# Mutating a nanobody against a NifB/NifX family protein

The target is a NifB/NifX family molybdenum-iron cluster-binding protein from Methanogenium, or possibly one domain of it.

Target sequence: MKVCITSKGDSPESAAENRFGRTPYFVVYNDETGEVIETINNASANDASGVGPKVVQMLVSKGVNVVVTGQVGGNANKGLEVAGIPTYAFGEAKTVADAYTAYKAGTLKRIV

Starting nanobody (VHH, 112 residues): EVQLVESGGGLVQAGGSLRLSCVASGIDISNGLYAWYRQPPGNERDWVATIAGERTRYADSVKGRFTVSRDNAKNTLYLQMNSLEPEDTATYYCWDFEGEIWGQGTLVTVSS

Predicted starting complex, target first:
Amino acid sequence: MKVCITSKGDSPESAAENRFGRTPYFVVYNDETGEVIETINNASANDASGVGPKVVQMLVSKGVNVVVTGQVGGNANKGLEVAGIPTYAFGEAKTVADAYTAYKAGTLKRIV
Amino acid sequence: EVQLVESGGGLVQAGGSLRLSCVASGIDISNGLYAWYRQPPGNERDWVATIAGERTRYADSVKGRFTVSRDNAKNTLYLQMNSLEPEDTATYYCWDFEGEIWGQGTLVTVSS
């Protein structure tokens, strides 16, 4: 499974990013190996509008199965729900790596 | 202008099959998130199935009986409906997530 975490930078040591649609980066883990398999620069982060839906479409095209983020807006929420992509809030986790560890521990709150 | 046009509805006996089509114009449907919804008489629209990239999802009530697919050469989404039951009677709509566009609908009536 592919687990996507919103990030302020391009590595697991980067701070987790609360925003879903406007996150600068996505860090993608292989959930079976625990390894990062891709880091994505968010081309839509600075668009005037419609960023949440564009991000959902991109994650679908990349085969993402799970999202860990801070919060998700209304239209993006609908897209994640109908695509069947469970989404979790990273809460107090500070870095991408910490958020991934908390996800694996099963301690994060499901928000989609 | 983006348009979605459904067709293939009609009257069918319980246990029968129908294939619905949704022809898209003004967009390329090859990689997007698209869904089928249905509106039973006197009720709200209910989610039926999603096609999102290479993934498909189905409402529990239709799993194993319905199959969603797309034909990129014809820019068309399909809903194959098998083993139809009277409770499948509804107007069926296709939906484009990113554009928030609905088709006009096609009526399916399943008689006992």
């Amino acid at each position: 499974m592919k687990v996507c975490i919103t990030s302020k930078g391009d590595s697991p040591e980067s701070a987790a990013e609360n925003r879903f649609g406007r996150t600068p980066y996505f860090v993608v883990y292989n959930d079976e190996t625990g390894e990062v398999i891709e880091t994505i620069n968010n081309a839509s982060a600075n668009d005037a509008s419609g960023v949440g839906p564009k991000v959902v479409q991109m994650l679908v095209s990349k085969g993402v199965n799970v999202v860990v983020t801070g919060q998700v807006g209304g239209n993006a929420n609908k897209g994640l729900e109908v695509a069947g992509i469970p989404t979790y809030a990273f809460g107090e986790a500070k870095t991408v790596a910490d958020a991934y560890t908390a996800y694996k521990a099963g301690t994060l709150k499901r928000i989609v | 202008e983006v348009q979605l046009v459904e067709s293939g509805g009609g009257l069918v006996q319980a246990g029968g099959s129908l294939r619905l089509s949704c022809v898209a114009s003004g967009i390329d449907i090859s990689n997007g998130l698209y869904a089928w919804y249905r509106q039973p008489p006197g009720n709200e629209r209910d989610w039926v199935a999603t096609i999102a990239g290479e993934r498909t999802r189905y409402a529990d009530s239709v799993k194993g009986r319905f199959t969603v697919s797309r034909d990129n050469a014809k820019n068309t989404l399909y809903l194959q409906m098998n083993s139809l039951e009277p409770e499948d009677t509804a107007t069926y709509y296709c939906w484009d997530f990113e554009g928030e566009i609905w088709g006009q609908g096609t009526l399916v009536t399943v008689s006992s």

The site is mostly helical, taking in target residues from G52 to S61 and from N75 to A83, with loop residues such as V64 and G84 alongside. Numbering runs sequentially along each chain and follows no antibody scheme.

Nothing here was measured: all structures and outcomes come from computational prediction. Each trial mutates the parent, meaning the best binder so far.

## Trial 1: R55Y

Is R55Y predicted to bind better than the parent, worse, or the same? Worse.

In the binder's CDR2, R55 hydrogen-bonds to the backbone of target V64. Tyrosine instead rests against target V60 and A83 and bonds to the A83 backbone. Meanwhile, binder L33 and A52 lose packing, and E98 gains contact with target P53 but loses its bond to Q57. The ring may unsettle its neighbours more than it helps.

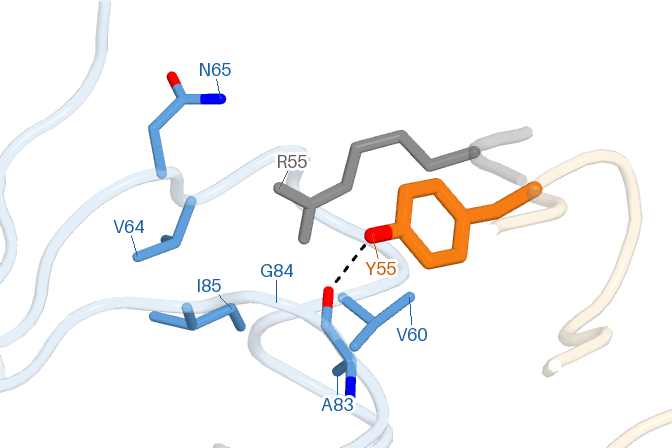
R55Y near target V60, V64 and A83, with the old side chain gray, the new one orange and target residues blue. Each close-up shows one of several predicted models, with close polar atoms joined by dashes; the text counts only contacts that most of the models share.

## Trial 2: A52P+E98T

Would A52P+E98T be expected to hold the target more firmly? No, far less firmly.

In the parent, CDR2's A52 lies against target V60, and CDR3's E98 touches and hydrogen-bonds to target Q57. The variant cannot be placed reliably on the target. Proline could distort CDR2, but the two mutations' effects cannot be separated.

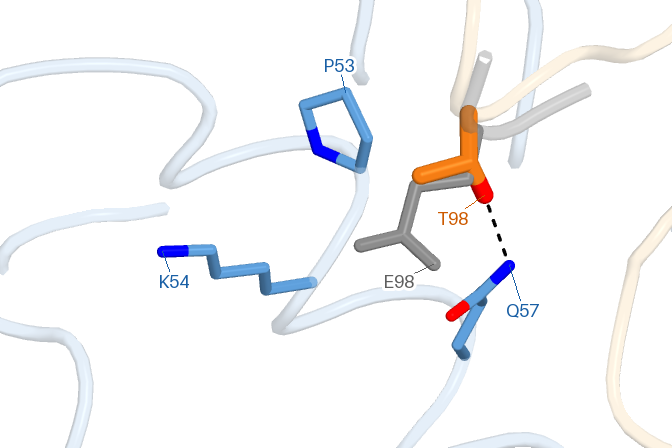
E98T beside target P53, K54 and Q57.

## Trial 3: G32A

Does the prediction make G32A better, worse or a tie? A tie.

Glycine and alanine at this CDR1 position both only graze target Q57, so the added methyl seems to find little to do. Binder E98 loses its hydrogen bond to Q57 at no evident cost.

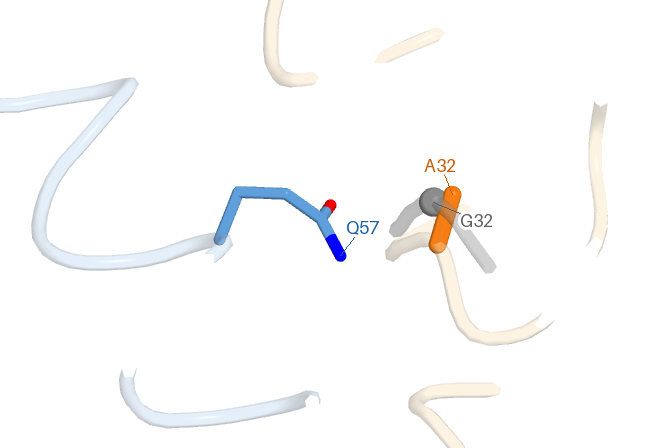
G32A beside target Q57.

## Trial 4: E98A

Is there any predicted binding benefit from E98A? No benefit, and no harm.

Alanine keeps contact with target Q57 but cannot make glutamate's hydrogen bond. That bond again looks dispensable, perhaps because water serves exposed polar groups just as well.

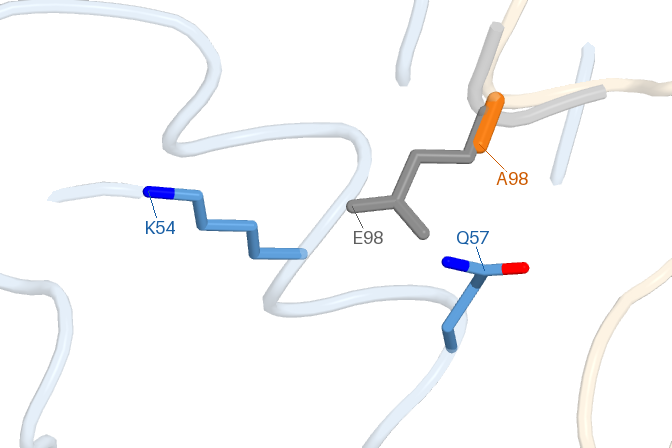
E98A near target K54 and Q57.

## Trial 5: W95F

How does W95F compare with the parent in predicted binding? It is worse.

At the base of CDR3, W95 leans on target K78, whose long hydrocarbon stem suits a broad ring. The smaller phenylalanine makes no lasting contact. Binder F97 also trades target P53 and V56 for V82, which binder L33 no longer touches. Tryptophan's bulk probably helps position these neighbours.

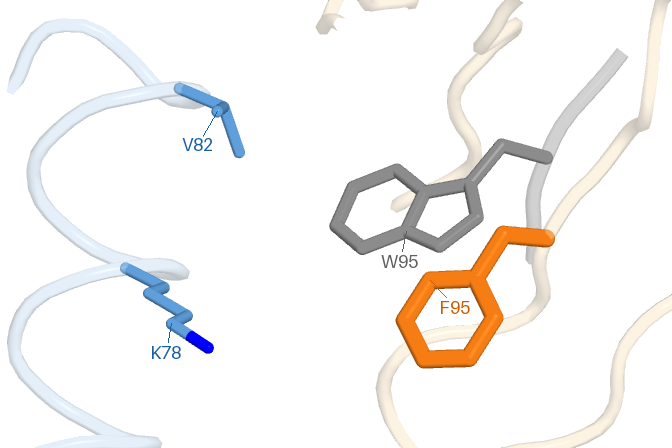
W95F near target K78 and V82.

## Trial 6: E100N

Would E100N tighten the modelled grip on the target? Yes, and it becomes the new parent.

CDR3's E100 hydrogen-bonds to target N75, whereas asparagine has no stable contact with the target. The contacts do not explain the gain, though shedding a negative charge beside the interface might help.

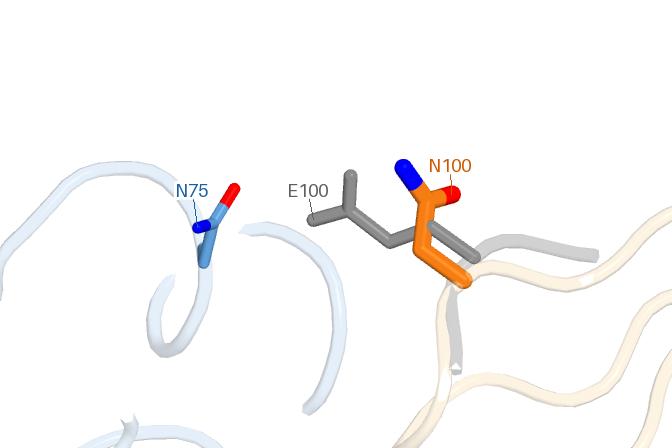
E100N near target N75.

## Trial 7: G32S+T50Y

Better, worse or a tie: what is predicted for G32S+T50Y? Worse, by a wide margin.

Binder G32 only brushes target Q57, but T50 in CDR2 both nestles against target V82 and bonds to its backbone, using threonine's pairing of methyl and hydroxyl. No dependable complex emerges for the variant. Tyrosine may be too large here, although G32S could contribute.

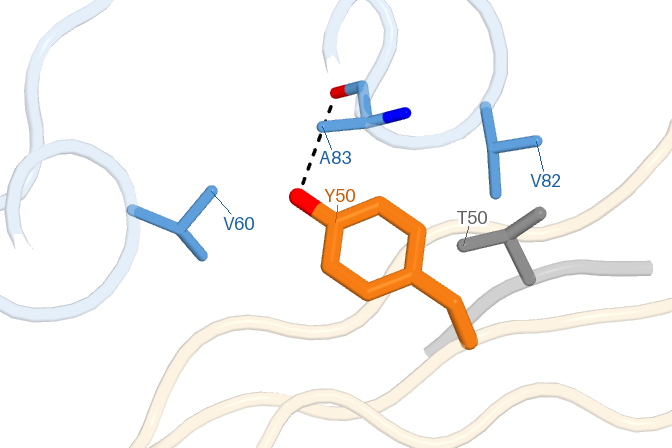
T50Y near target V60, V82 and A83.

## Trial 8: R55I+R57L

Does R55I+R57L bring any predicted benefit? None; it is a major liability.

These CDR2 arginines reach the target's backbone, R55 at V64 and R57 at E81 and V82, with R57 also lying along A83 and G84. Arginine suits the exposed carbonyls at a helix end, while isoleucine and leucine side chains cannot donate hydrogen bonds. That may be why the variant finds no convincing placement, though neither mutation is isolated.

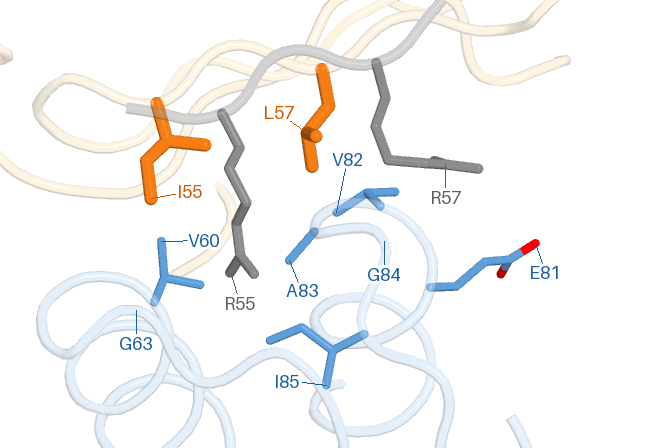
R55I+R57L near target V60, E81, V82, A83 and G84.

## Trial 9: G32S+L33R

Is G32S+L33R expected to be better than the parent, worse, or the same? Much worse.

Next to the lightly engaged G32, CDR1's L33 covers a nonpolar patch around target G79 and bonds to target Q57 through its own backbone. The variant's position on the target is uncertain. Burying arginine's charge there is a plausible cause, but G32S is not ruled out.

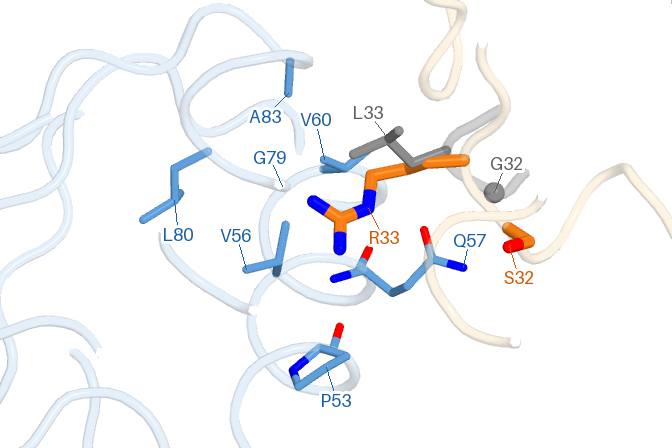
G32S+L33R laid onto the parent's pose, near target Q57, V60, G79 and A83.

## Trial 10: E98L+G99H

With E98L+G99H, would the binder be predicted to hold on more firmly? Yes, and both mutations carry forward.

Leucine gives up glutamate's hydrogen bond to target Q57 but spreads across target P53, K54 and Q57, whose ring and stems offer nonpolar surface. Binder position 99 makes no sustained contact as glycine or histidine. Broader packing is a reasonable explanation, but replacing the flexible glycine could also help by shaping CDR3.

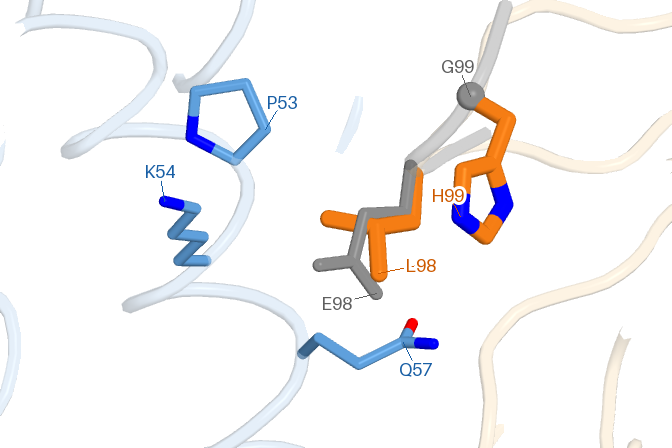
E98L+G99H beside target P53, K54 and Q57.

## Trial 11: D28T+F97Y

Should D28T+F97Y be tagged better, worse or a tie in predicted binding? Better, so it becomes the parent.

In CDR3, tyrosine keeps phenylalanine's contacts with target P53, V56 and G79, and replaces packing against N75 with a hydrogen bond to its backbone. D28T removes a negative charge from CDR1, with neither residue steadily touching the target. This trial alone cannot apportion the credit.

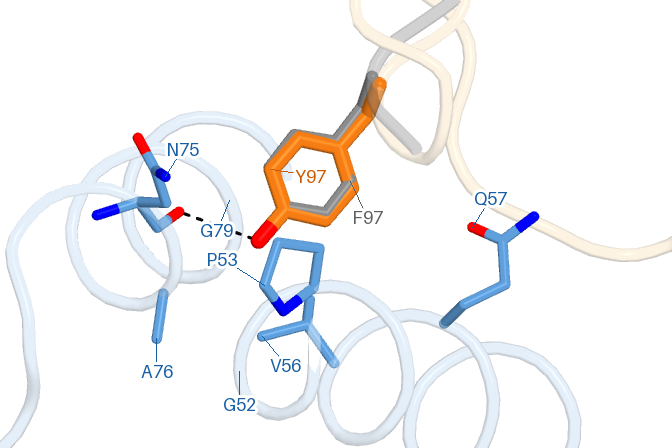
F97Y among target P53, V56, N75 and G79.

## Trial 12: Y97F

Is any binding benefit predicted from Y97F? Neither benefit nor harm, so the parent keeps Y97.

This reversion removes the bond to target N75 while the ring stays against target P53, V56 and G79. The hydroxyl therefore seems optional. Since T28 remains, D28T may account for some of the previous gain, which its contacts do not explain.

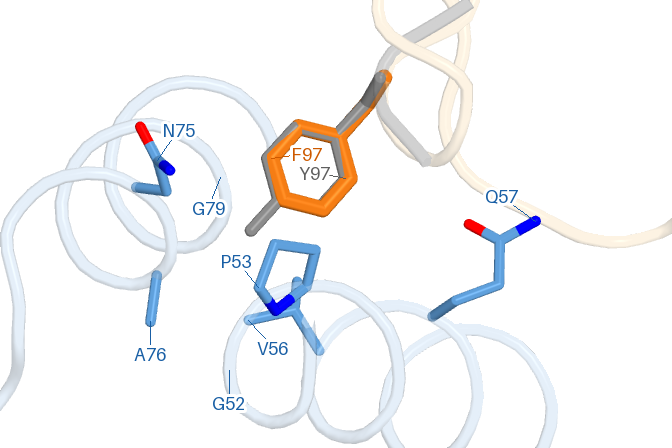
Y97F among target P53, V56, N75 and G79.

## Trial 13: N31R+Y97Q

Does N31R+Y97Q leave predicted binding better, worse or the same? Far worse.

CDR1's N31 bonds through its backbone to target S61, a link that arginine loses. Q97 still touches target P53 and V56 and bonds to the P53 backbone, but leaves G79 and N75. Binder L33, A52 and R55 lose contacts, while framework Y37 and W47 meet target V82, and Y37 also K78. The binder appears to shift, possibly for want of the ring, though N31R may share responsibility.

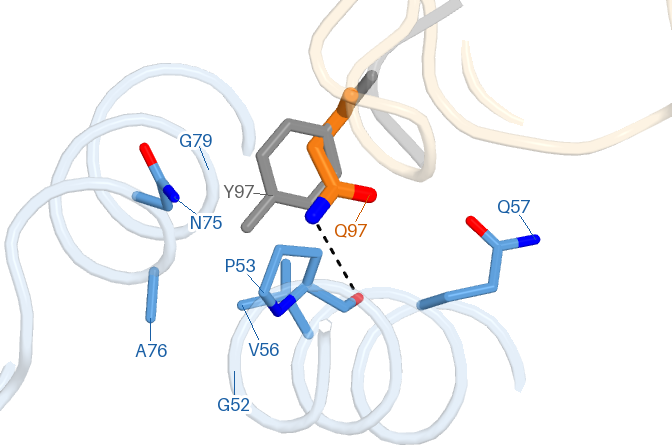
Y97Q among target P53, V56, N75 and G79.

## Trial 14: L33D

Would L33D give a firmer hold in the prediction? No, a far weaker one.

The parent's L33 sits against target G79 and A83, with its backbone bonded to target Q57. With aspartate, no trustworthy arrangement of the complex is found. This single mutation suggests that the patch needs a hydrophobic partner and cannot compensate a buried charge, which also fits the variant containing L33R.

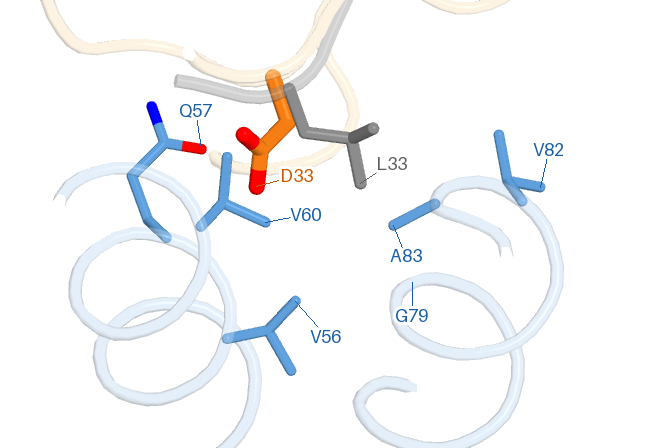
L33D laid onto the parent's pose, near target Q57, V60, G79 and A83.

## Trial 15: N31Y+L98N

Is the predicted verdict on N31Y+L98N better, worse or a tie? Substantially worse.

Binder Y31 loses the backbone bond to target S61 and only skims V60. Binder N98 keeps just faint contact with target P53, K54 and Q57, where leucine sat closely. Either loss could matter, and alanine's earlier tie with glutamate cautions against blaming position 98 alone.

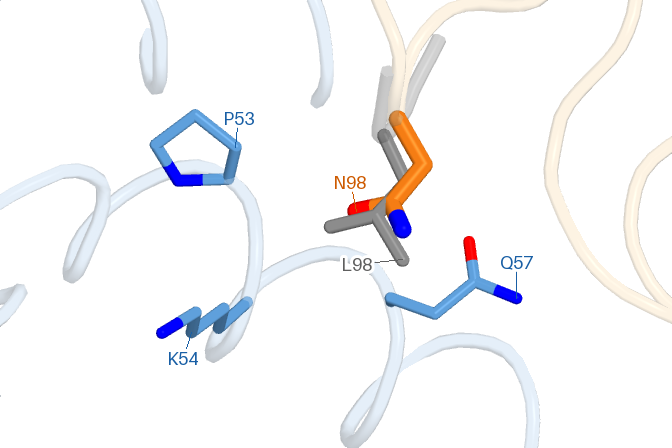
L98N beside target P53, K54 and Q57.

## Trial 16: T50W+A52E

Does predicted binding gain anything from T50W+A52E? Nothing; the pair is a severe liability.

The small binder residues T50 and A52 fit against target V82 and V60, respectively. Their replacements bring bulk and charge to these valines and remove threonine's hydroxyl, and the variant has no reliable docking position. Crowding would fit the other variants at both positions, but all of them were double mutants.

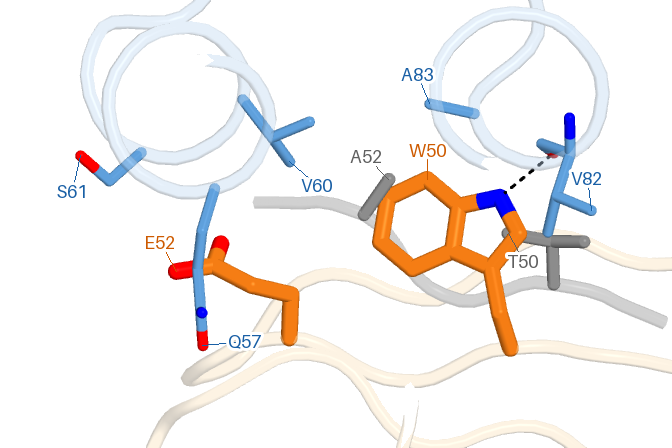
T50W+A52E near target V60, V82 and A83.

## The final design and what the target wants

The best design comes from trial 11 and carries D28T+F97Y+E98L+G99H+E100N. It is predicted to bind far better than the start, with a confidently modelled interface.

Final sequence: EVQLVESGGGLVQAGGSLRLSCVASGITISNGLYAWYRQPPGNERDWVATIAGERTRYADSVKGRFTVSRDNAKNTLYLQMNSLEPEDTATYYCWDYLHNIWGQGTLVTVSS

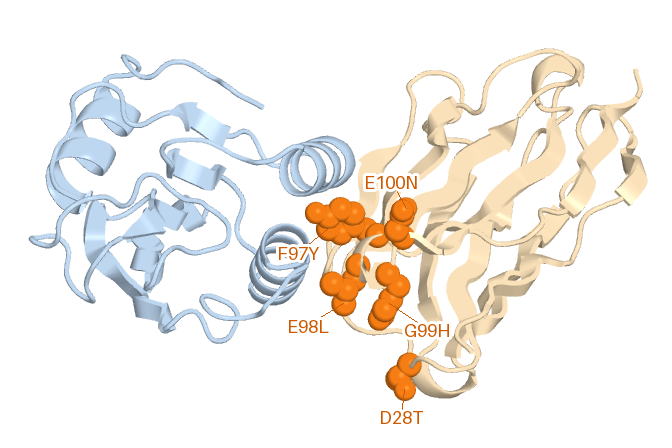
The final complex, with the target pale blue, the binder pale orange and side chains that differ from the start as orange spheres.

The predictions favor a hydrophobic centre on the binder: leucine at 33 over target G79 and A83, tryptophan at 95 against target K78 and V82, and tyrosine or phenylalanine at 97 against target P53, V56 and G79. Leucine at 98 extends this surface across target P53, K54 and Q57, although its gain came together with G99H.

Around that centre, they favor keeping the binder's small T50 and A52 against the target's valines, R55 and R57 reaching the target backbone at V64 and V82, and N31 beside target S61. Apart from R55, this evidence rests on paired mutations. A neutral asparagine is preferred to glutamate at binder 100, and threonine may likewise be preferable to aspartate at 28.

The predictions argue against charge at binder 33, a smaller ring at 95 and tyrosine at 55, and more tentatively against bulk at 50 and 52 or losing the ring at 97. They give little reason to protect the side-chain hydrogen bonds from binder 97, 98 and 100, each of which is given up without a predicted penalty.